Designing a minibinder for a DUF4265 domain-containing protein

The target is a DUF4265 domain-containing protein from Actinomycetes, possibly a single domain of it: MHREPVWRSQSDFIIATSIDGADTDVVTEQLWAKRIDDRHFELCCIPFFAHDLALGDLVQVDSAYMVEQVAKPSGRYVFRAFFDSLMLRTQEKVVQGLSTLGALLEWSSQSLVAIDARDVEHANELAEYLAQCESRGLLLYETGKARTA

The starting binder is an 89-residue miniprotein: MDLERLREILEKLADALVAAASGEISNMELILRVNALIAIADKEEFDVIHDVYVEHSEFAEYMAANGLGTPEAYREEGKALVEKYLRLQ

Predicted starting complex, target first:
């Protein structure tokens, strides 16, 4: 759940997307968005669970406001970092490093942060930082992209 | 801000949130009802809708995770949220 969408001041709508779950269950993520027209919305938050969606993406939705496709990618990227209980002692310093590198952040919980990169060069810089933190056991991270088949 | 209008909006919002938490309506129905309220709200009213939605969602998640989620508990929280946010204005 998005408590403080990074682009809250621009948002005026709520939409949803399906996320990968168990074969028998459908799980959704609710997303704050800016309405462009009846079927198109600009994402105003950094997705926590959905793959292949990023802050600022223009998405098309169905009549129930469920995302059907990305109509126009924003060119932004998403990472997710996880901190288990042993990683909390260094969390503040690690997160300060992300902020110093210019990342936008949204927290799903104390242990899970979504991270926005504004373009590919920023994404490479953040990925390098995150990989260094992961190699030191300070967090686990992943990209927001689904693996290609 | 018109507090009588805000109360009407927030009471409808709380009713929808409580119904969804209690399993009386689906999340799809919740989104449709909430967006109908957002569609008539001005910016200040939207900010209040947002904060109520978030606070309820955190409460409902906590209650479900701890096995405390009953319709009565959700209705009580819904009434408290309406009064809280009207008072904060």
């Amino acid at each position: 759940m998005h408590r403080e969408p990074v682009w809250r001041s621009q948002s005026d709508f709520i939409i949803a997307t399906s996320i990968d779950g168990a074969d028998t269950d459908v799980v959704t993520e609710q997303l704050w968005a800016k309405r462009i027209d009846d079927r198109h919305f600009e994402l105003c938050c950094i997705p926590f669970f959905a793959h292949d969606l990023a802050l600022g993406d223009l998405v098309q939705v169905d009549s129930a406001y469920m995302v059907e496709q990305v109509a126009k990618p924003s060119g932004r990227y998403v990472f997710r970092a996880f901190f288990d209980s042993l990683m909390l002692r260094t969390q503040e310093k690690v997160v300060q490093g992300l902020s110093t590198l210019g990342a936008l952040l949204e927290w799903s919980s104390q242990s899970l942060v979504a991270i926005d990169a504004r373009d590919v060069e920023h994404a490479n810089e953040l990925a390098e930082y995150l990989a260094q933190c992961e190699s030191r056991g300070l967090l686990l991270y992943e990209t927001g992209k689904a693996r290609t088949a | 801000m018109d507090l009588e209008r805000l109360r009407e909006i927030l009471e409808k919002l709380a009713d929808a949130l409580v119904a969804a938490a209690s399993g009386e309506i689906s999340n799809m129905e919740l989104i449709l009802r909430v967006n109908a309220l957002i569609a008539i709200a001005d910016k200040e009213e939207f900010d209040v809708i947002h904060d109520v939605y978030v606070e309820h969602s955190e409460f409902a998640e906590y209650m479900a995770a701890n096995g405390l989620g009953t319709p009565e508990a959700y209705r009580e929280e819904g009434k408290a949220l309406v009064e809280k946010y009207l008072r904060l204005q």

Binder helix 2 faces the target's strand residues F13 and I14 and the loop around A64 and Y65. Helix 3 runs past the target's M1 and R3, the stretch from R8 to D12, and strand residues Q30 and W32. Every structure and binding effect described here, however plausible, is computed and has not been measured. Each mutant is made from the current lead, the best design so far, and compared with it.

1. Binder L32 rests against target Y65, while binder H50 hydrogen-bonds to target R8 and touches both R8 and W32. What happens when L32→H and H50→D are made together? The mutant ranks far worse, and the starting design remains the lead. The model cannot place it on the target with confidence, so there are no new contacts to interpret. More polar side chains may suit these aromatic neighbors poorly, but neither mutation can be blamed individually.

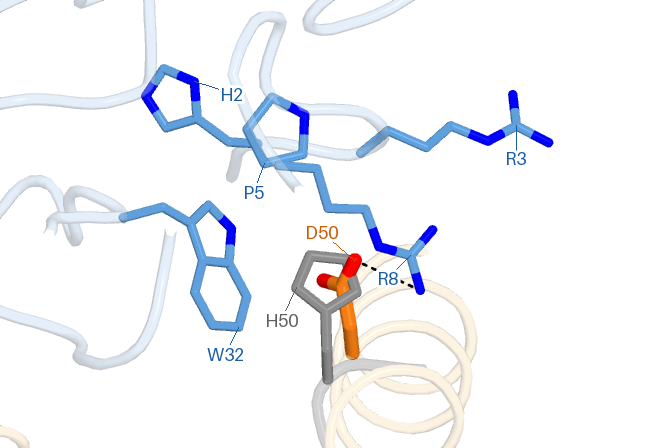
H50→D is shown near target R3, R8 and W32, with the old side chain gray, the new one orange and target residues blue, as in all close-ups. The close-ups each come from a single predicted structure, whose polar contacts are dashed; some don't hold up in repeat predictions, and the text doesn't count them.

2. With binder H50 still bonded to target R8 and lying against W32, how does H50→M fare? It is predicted to bind better and becomes the current lead. M50 gives up R8 and settles against target I14 and W32, while binder K43 gains a hydrogen bond to the R8 backbone. A flexible, nonpolar side chain probably suits this hydrophobic patch better than histidine does.

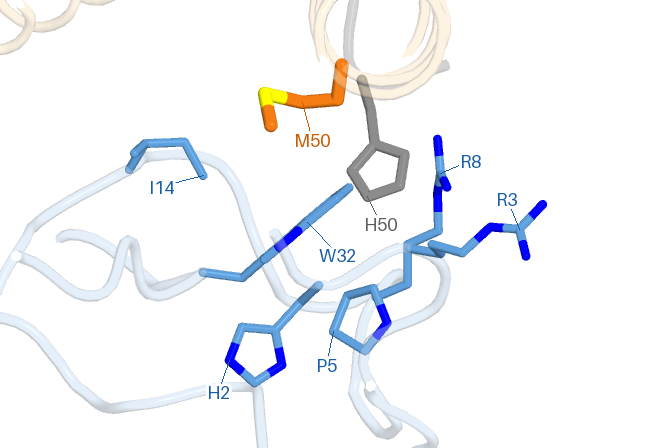
H50→M is shown with target R8, I14 and W32.

3. Binder K43, on helix 3, hydrogen-bonds to the backbone of target R8 and S11 and touches S9. What does K43→R do? The mutant outperforms the lead in silico, so R43 is carried forward. It keeps the same backbone partners, and binder M28 picks up target M66, although some contacts with F13 and Y65 disappear. The contacts do not clearly explain the gain, but arginine's broad guanidinium group may engage backbone carbonyls more favorably.

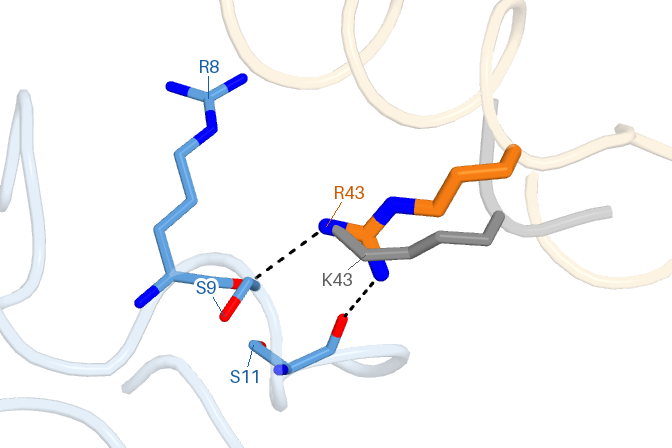
K43→R is shown with target R8, S9 and S11.

4. On helix 2, binder N35 lies against target F13 and hydrogen-bonds to the backbone of I14. How does N35→W compare? By the model, this mutant is much less likely to bind, and it is set aside. W35 keeps the hydrogen bond and spreads across target F13, I14, I15, A64 and Y65, but binder M28, L32 and Y53 lose their respective contacts with M66, Y65 and I14. The large ring may add contacts of its own at the cost of the surrounding fit.

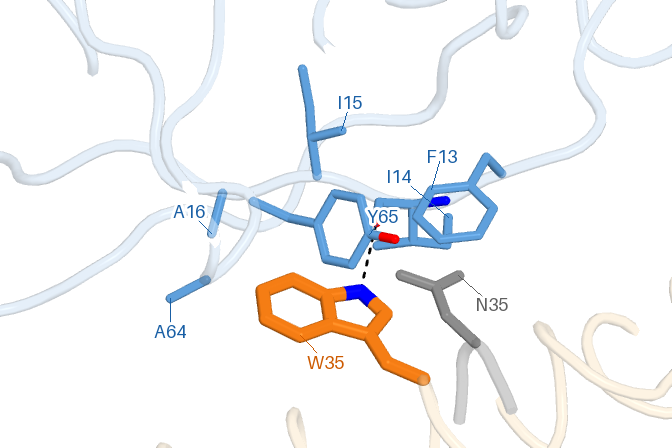
N35→W is shown with target F13, I14, I15, A64 and Y65.

5. Binder L32 touches target Y65, and binder S57 touches target M1. What follows from pairing L32→V with S57→D? A stronger binder is expected, and both mutations enter the lead. V32 still meets Y65, and D57 adds a hydrogen bond to the M1 backbone. Binder M28 also reaches target A64, and N35 reaches Y65. The shorter valine may let helix 2 sit more snugly, or the new bond may steady helix 3; the pair does not reveal which matters.

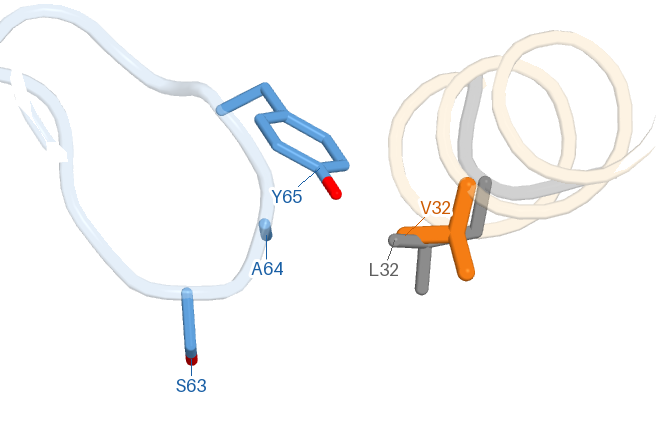
L32→V is shown with target S63, A64 and Y65.

6. Binder V54 sits against target R3. What is the effect of V54→W? The mutant ranks far worse, so valine stays. W54 touches both M1 and R3, but binder D57 loses its bond to the M1 backbone and binder E58 loses its salt bridge with R3. The bulky ring probably displaces the target's N-terminal segment from these polar partners.

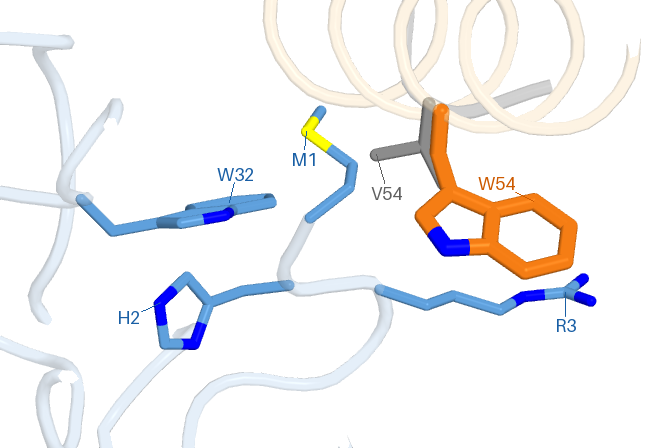
V54→W is shown with target M1, H2, R3 and W32.

7. The ring of binder F46 nestles against target S11, D12 and W32. How does the design respond to F46→D? It underperforms by a wide margin in silico, and F46 is retained. No reliable bound arrangement emerges. Aspartate removes a broad nonpolar surface beside W32 and could bring negative charge close to D12, and either effect might account for the result.

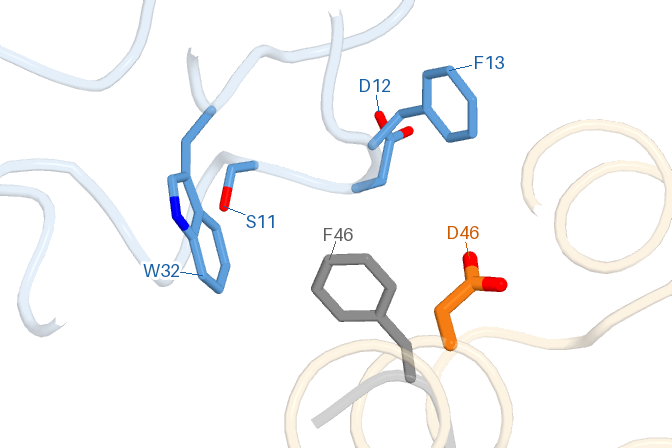
F46→D is shown with target S11, D12, F13 and W32.

8. Binder D47 holds target R8 through a salt bridge and a backbone hydrogen bond. Where does D47→T leave the design? Predicted binding is much worse, and the lead is unchanged. T47 only grazes R8, and although binder Y53 gains a hydrogen bond to Q30, helix 2 loses contacts with A64 and Y65. Neutral threonine cannot replace the charge pairing, which suggests that this salt bridge is an important anchor.

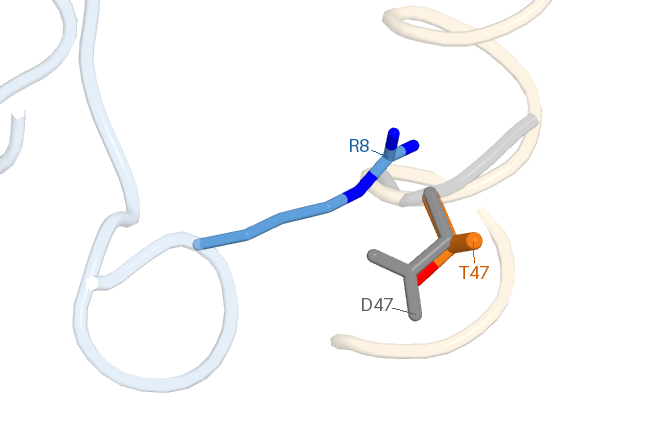
D47→T is shown with target R8.

9. Binder R43 bonds to the backbone of target R8 and S11, with its positive charge close to that of R8. What does R43→K do in this setting? The mutant ranks worse, and arginine stays. K43 keeps those backbone partners, and binder I38 and F46 gain contact with F13, but M28 leaves A64 while I31 and V32 leave Y65. The preference agrees with mutant 3, though the local bonds again fail to explain it.

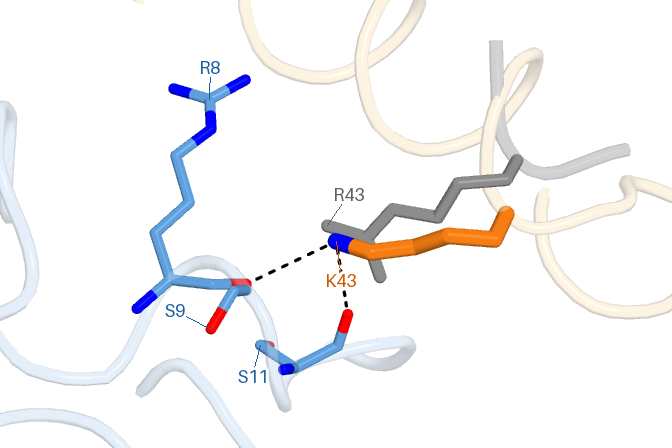
R43→K is shown with target R8, S9 and S11.

10. Binder I38, on helix 2, only brushes target D12, F13 and I14. What comes of I38→N? The model finds this mutant more likely to bind, and it takes over as the lead. N38 and neighboring A39 both meet target F13. Binder R43 gains a bond to the S9 backbone and no longer crowds the charge of R8, while Y53 hydrogen-bonds to Q30. Removing a branched side chain that made little contact may let the helices seat more comfortably.

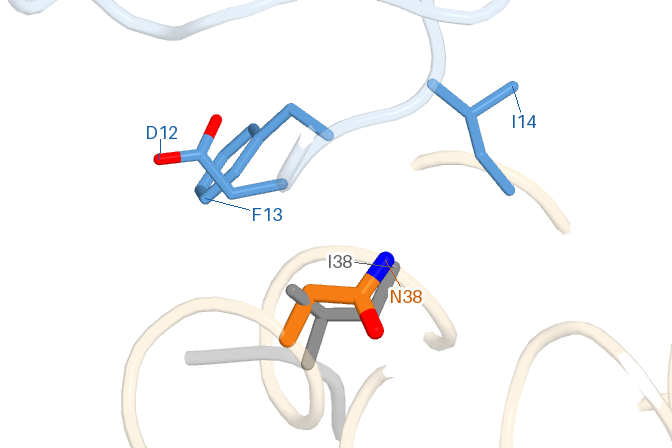
I38→N is shown with target D12, F13 and I14.

11. Binder N35 now touches target F13 and Y65 while bonding to the I14 backbone. How does N35→F perform? It is expected to be a far weaker binder and is not kept. F35 meets I14, I15 and Y65 but loses the hydrogen bond. Binder I31 comes away from I14 and Y65, and V32 from Y65. Tryptophan kept the bond and also fared badly, so bulk seems the likelier shared cause.

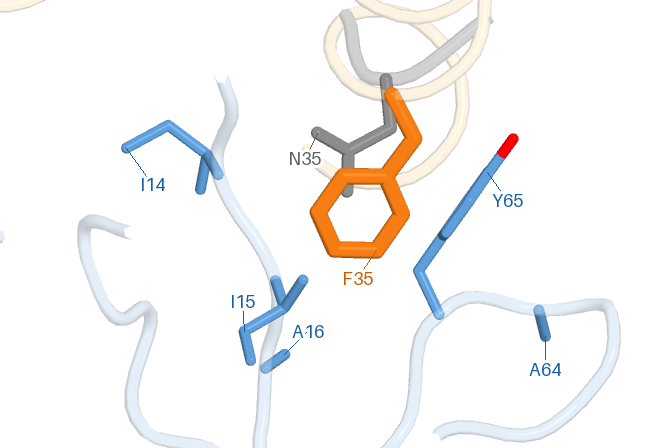
N35→F is shown with target I14, I15, A64 and Y65, with the old binder laid onto the new pose.

12. Binder M28, on helix 2, reaches target M66. What does M28→I change? The mutant underperforms in silico, leaving M28 in place. I28 misses M66 and makes only glancing contact with A64, even as binder N35 gains contact with I14 and E55 forms a salt bridge with R3. Methionine's longer, unbranched chain is probably better able to reach this loop.

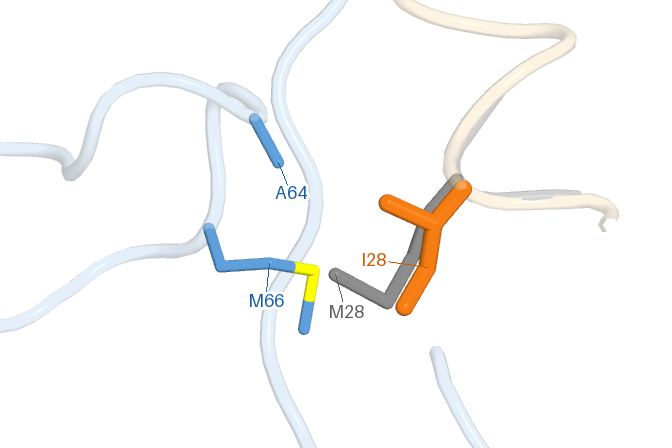
M28→I is shown with target A64 and M66.

13. Binder V32 lies against the ring of target Y65. What happens with V32→F? The design ranks far worse, and V32 is kept. F32 still touches Y65, but binder I31 and N35 no longer do, and N38 loses F13. The larger side chain may hold helix 2 away from the surface that its neighbors use.

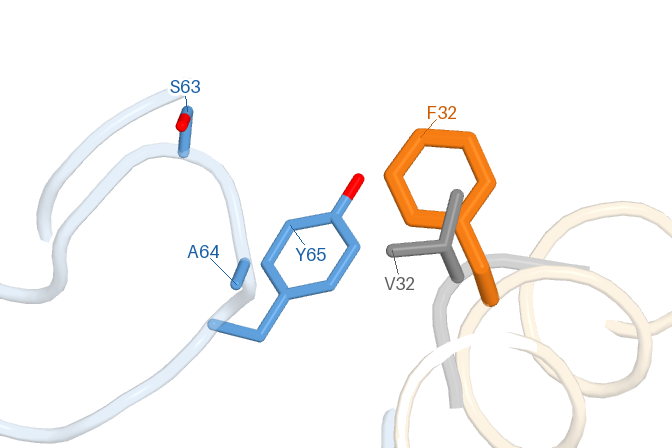
V32→F is shown with target S63, A64 and Y65.

14. Given binder N35's contacts with target F13 and Y65 and its bond to the I14 backbone, how does N35→Y turn out? This mutant is predicted to bind far worse, so the lead stands. Y35 touches only I14, without the hydrogen bond, and binder I31 and V32 lose the same contacts as in mutant 11. A hydroxyl group apparently does not make up for the ring's bulk.

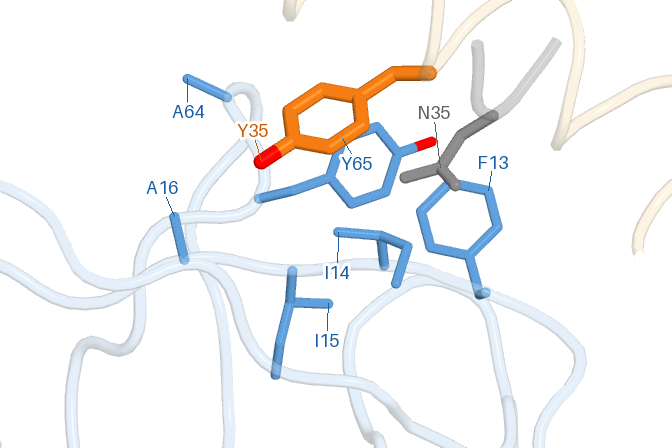
N35→Y is shown with target F13, I14 and Y65.

15. Binder V32 has target Y65 as its partner. What is the result of V32→Y? By the model, binding becomes less likely, though the drop is smaller than with phenylalanine, and valine remains. Y32 keeps Y65, but binder I31 loses it, A39 loses F13, and the salt bridge from E58 to target R3 breaks. Crowding is again plausible, although the contacts do not show why tyrosine costs less.

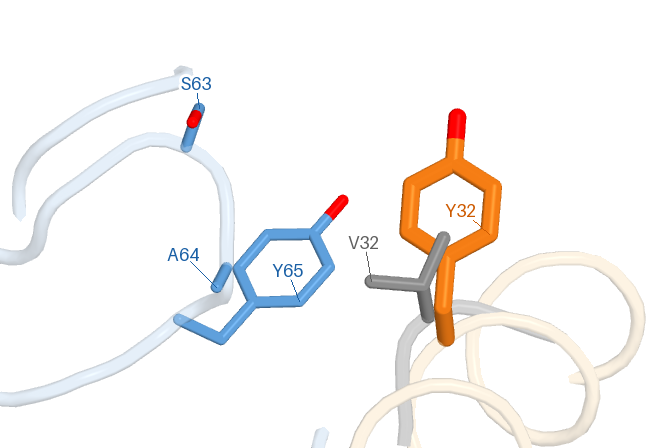
V32→Y is shown with target S63, A64 and Y65.

16. Binder N35 bonds to the target's I14 backbone while touching F13 and Y65. How does N35→R rank? It ranks worse and is not adopted. R35 preserves those interactions, yet binder I31 loses I14 and Y65, V32 loses Y65, and R43 again sits near the like charge of target R8. Arginine's flexibility may explain why it costs less than the aromatic residues, but it too seems oversized here.

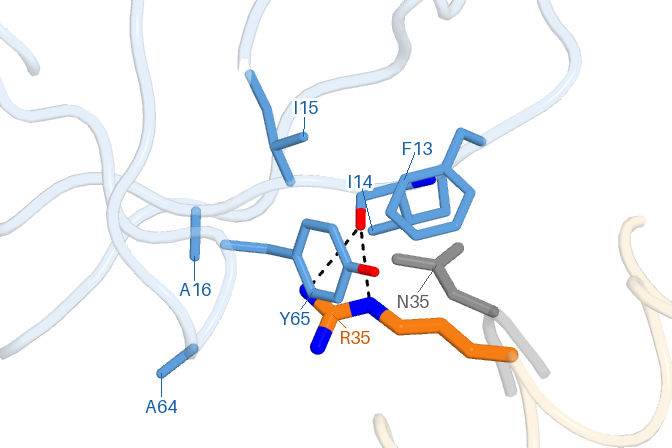
N35→R is shown with target F13, I14 and Y65.

The best design overall is mutant 10, which carries L32→V, I38→N, K43→R, H50→M and S57→D. It ranks far better than the start, and its interface is predicted with confidence.

Its sequence is: MDLERLREILEKLADALVAAASGEISNMELIVRVNALNAIADREEFDVIMDVYVEHDEFAEYMAANGLGTPEAYREEGKALVEKYLRLQ

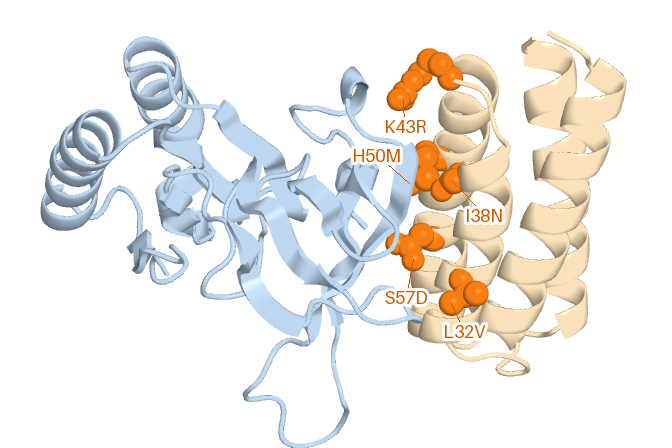
The whole final complex is shown with the target pale blue, the binder pale orange and the side chains that differ from the start as orange spheres.

On binder helix 2, the predictions favor modestly sized side chains against target F13, I14 and Y65: nonpolar I31 and V32, N35 with its bond to the I14 backbone, and N38 beside F13. The longer M28 reaches target M66.

On helix 3, they favor a hydrophobic center with polar anchors on either side. Aromatic F46 and flexible M50 cover target W32, while Y53 touches I14 and bonds to Q30. Arginine is preferred to lysine at 43, facing the target backbone at S9 and S11. Acidic D47 and D51 pair with target R8, E58 pairs with R3, and D57 bonds to the M1 backbone, although D51 and E58 are never varied and D57 is introduced only together with V32.

The predictions argue against aromatic bulk at binder positions 32, 35 and 54, arginine at 35, isoleucine at 28, aspartate at 46 and losing the acid at 47. On this surface, a larger side chain often appears to cost its neighbors more than it gains for itself.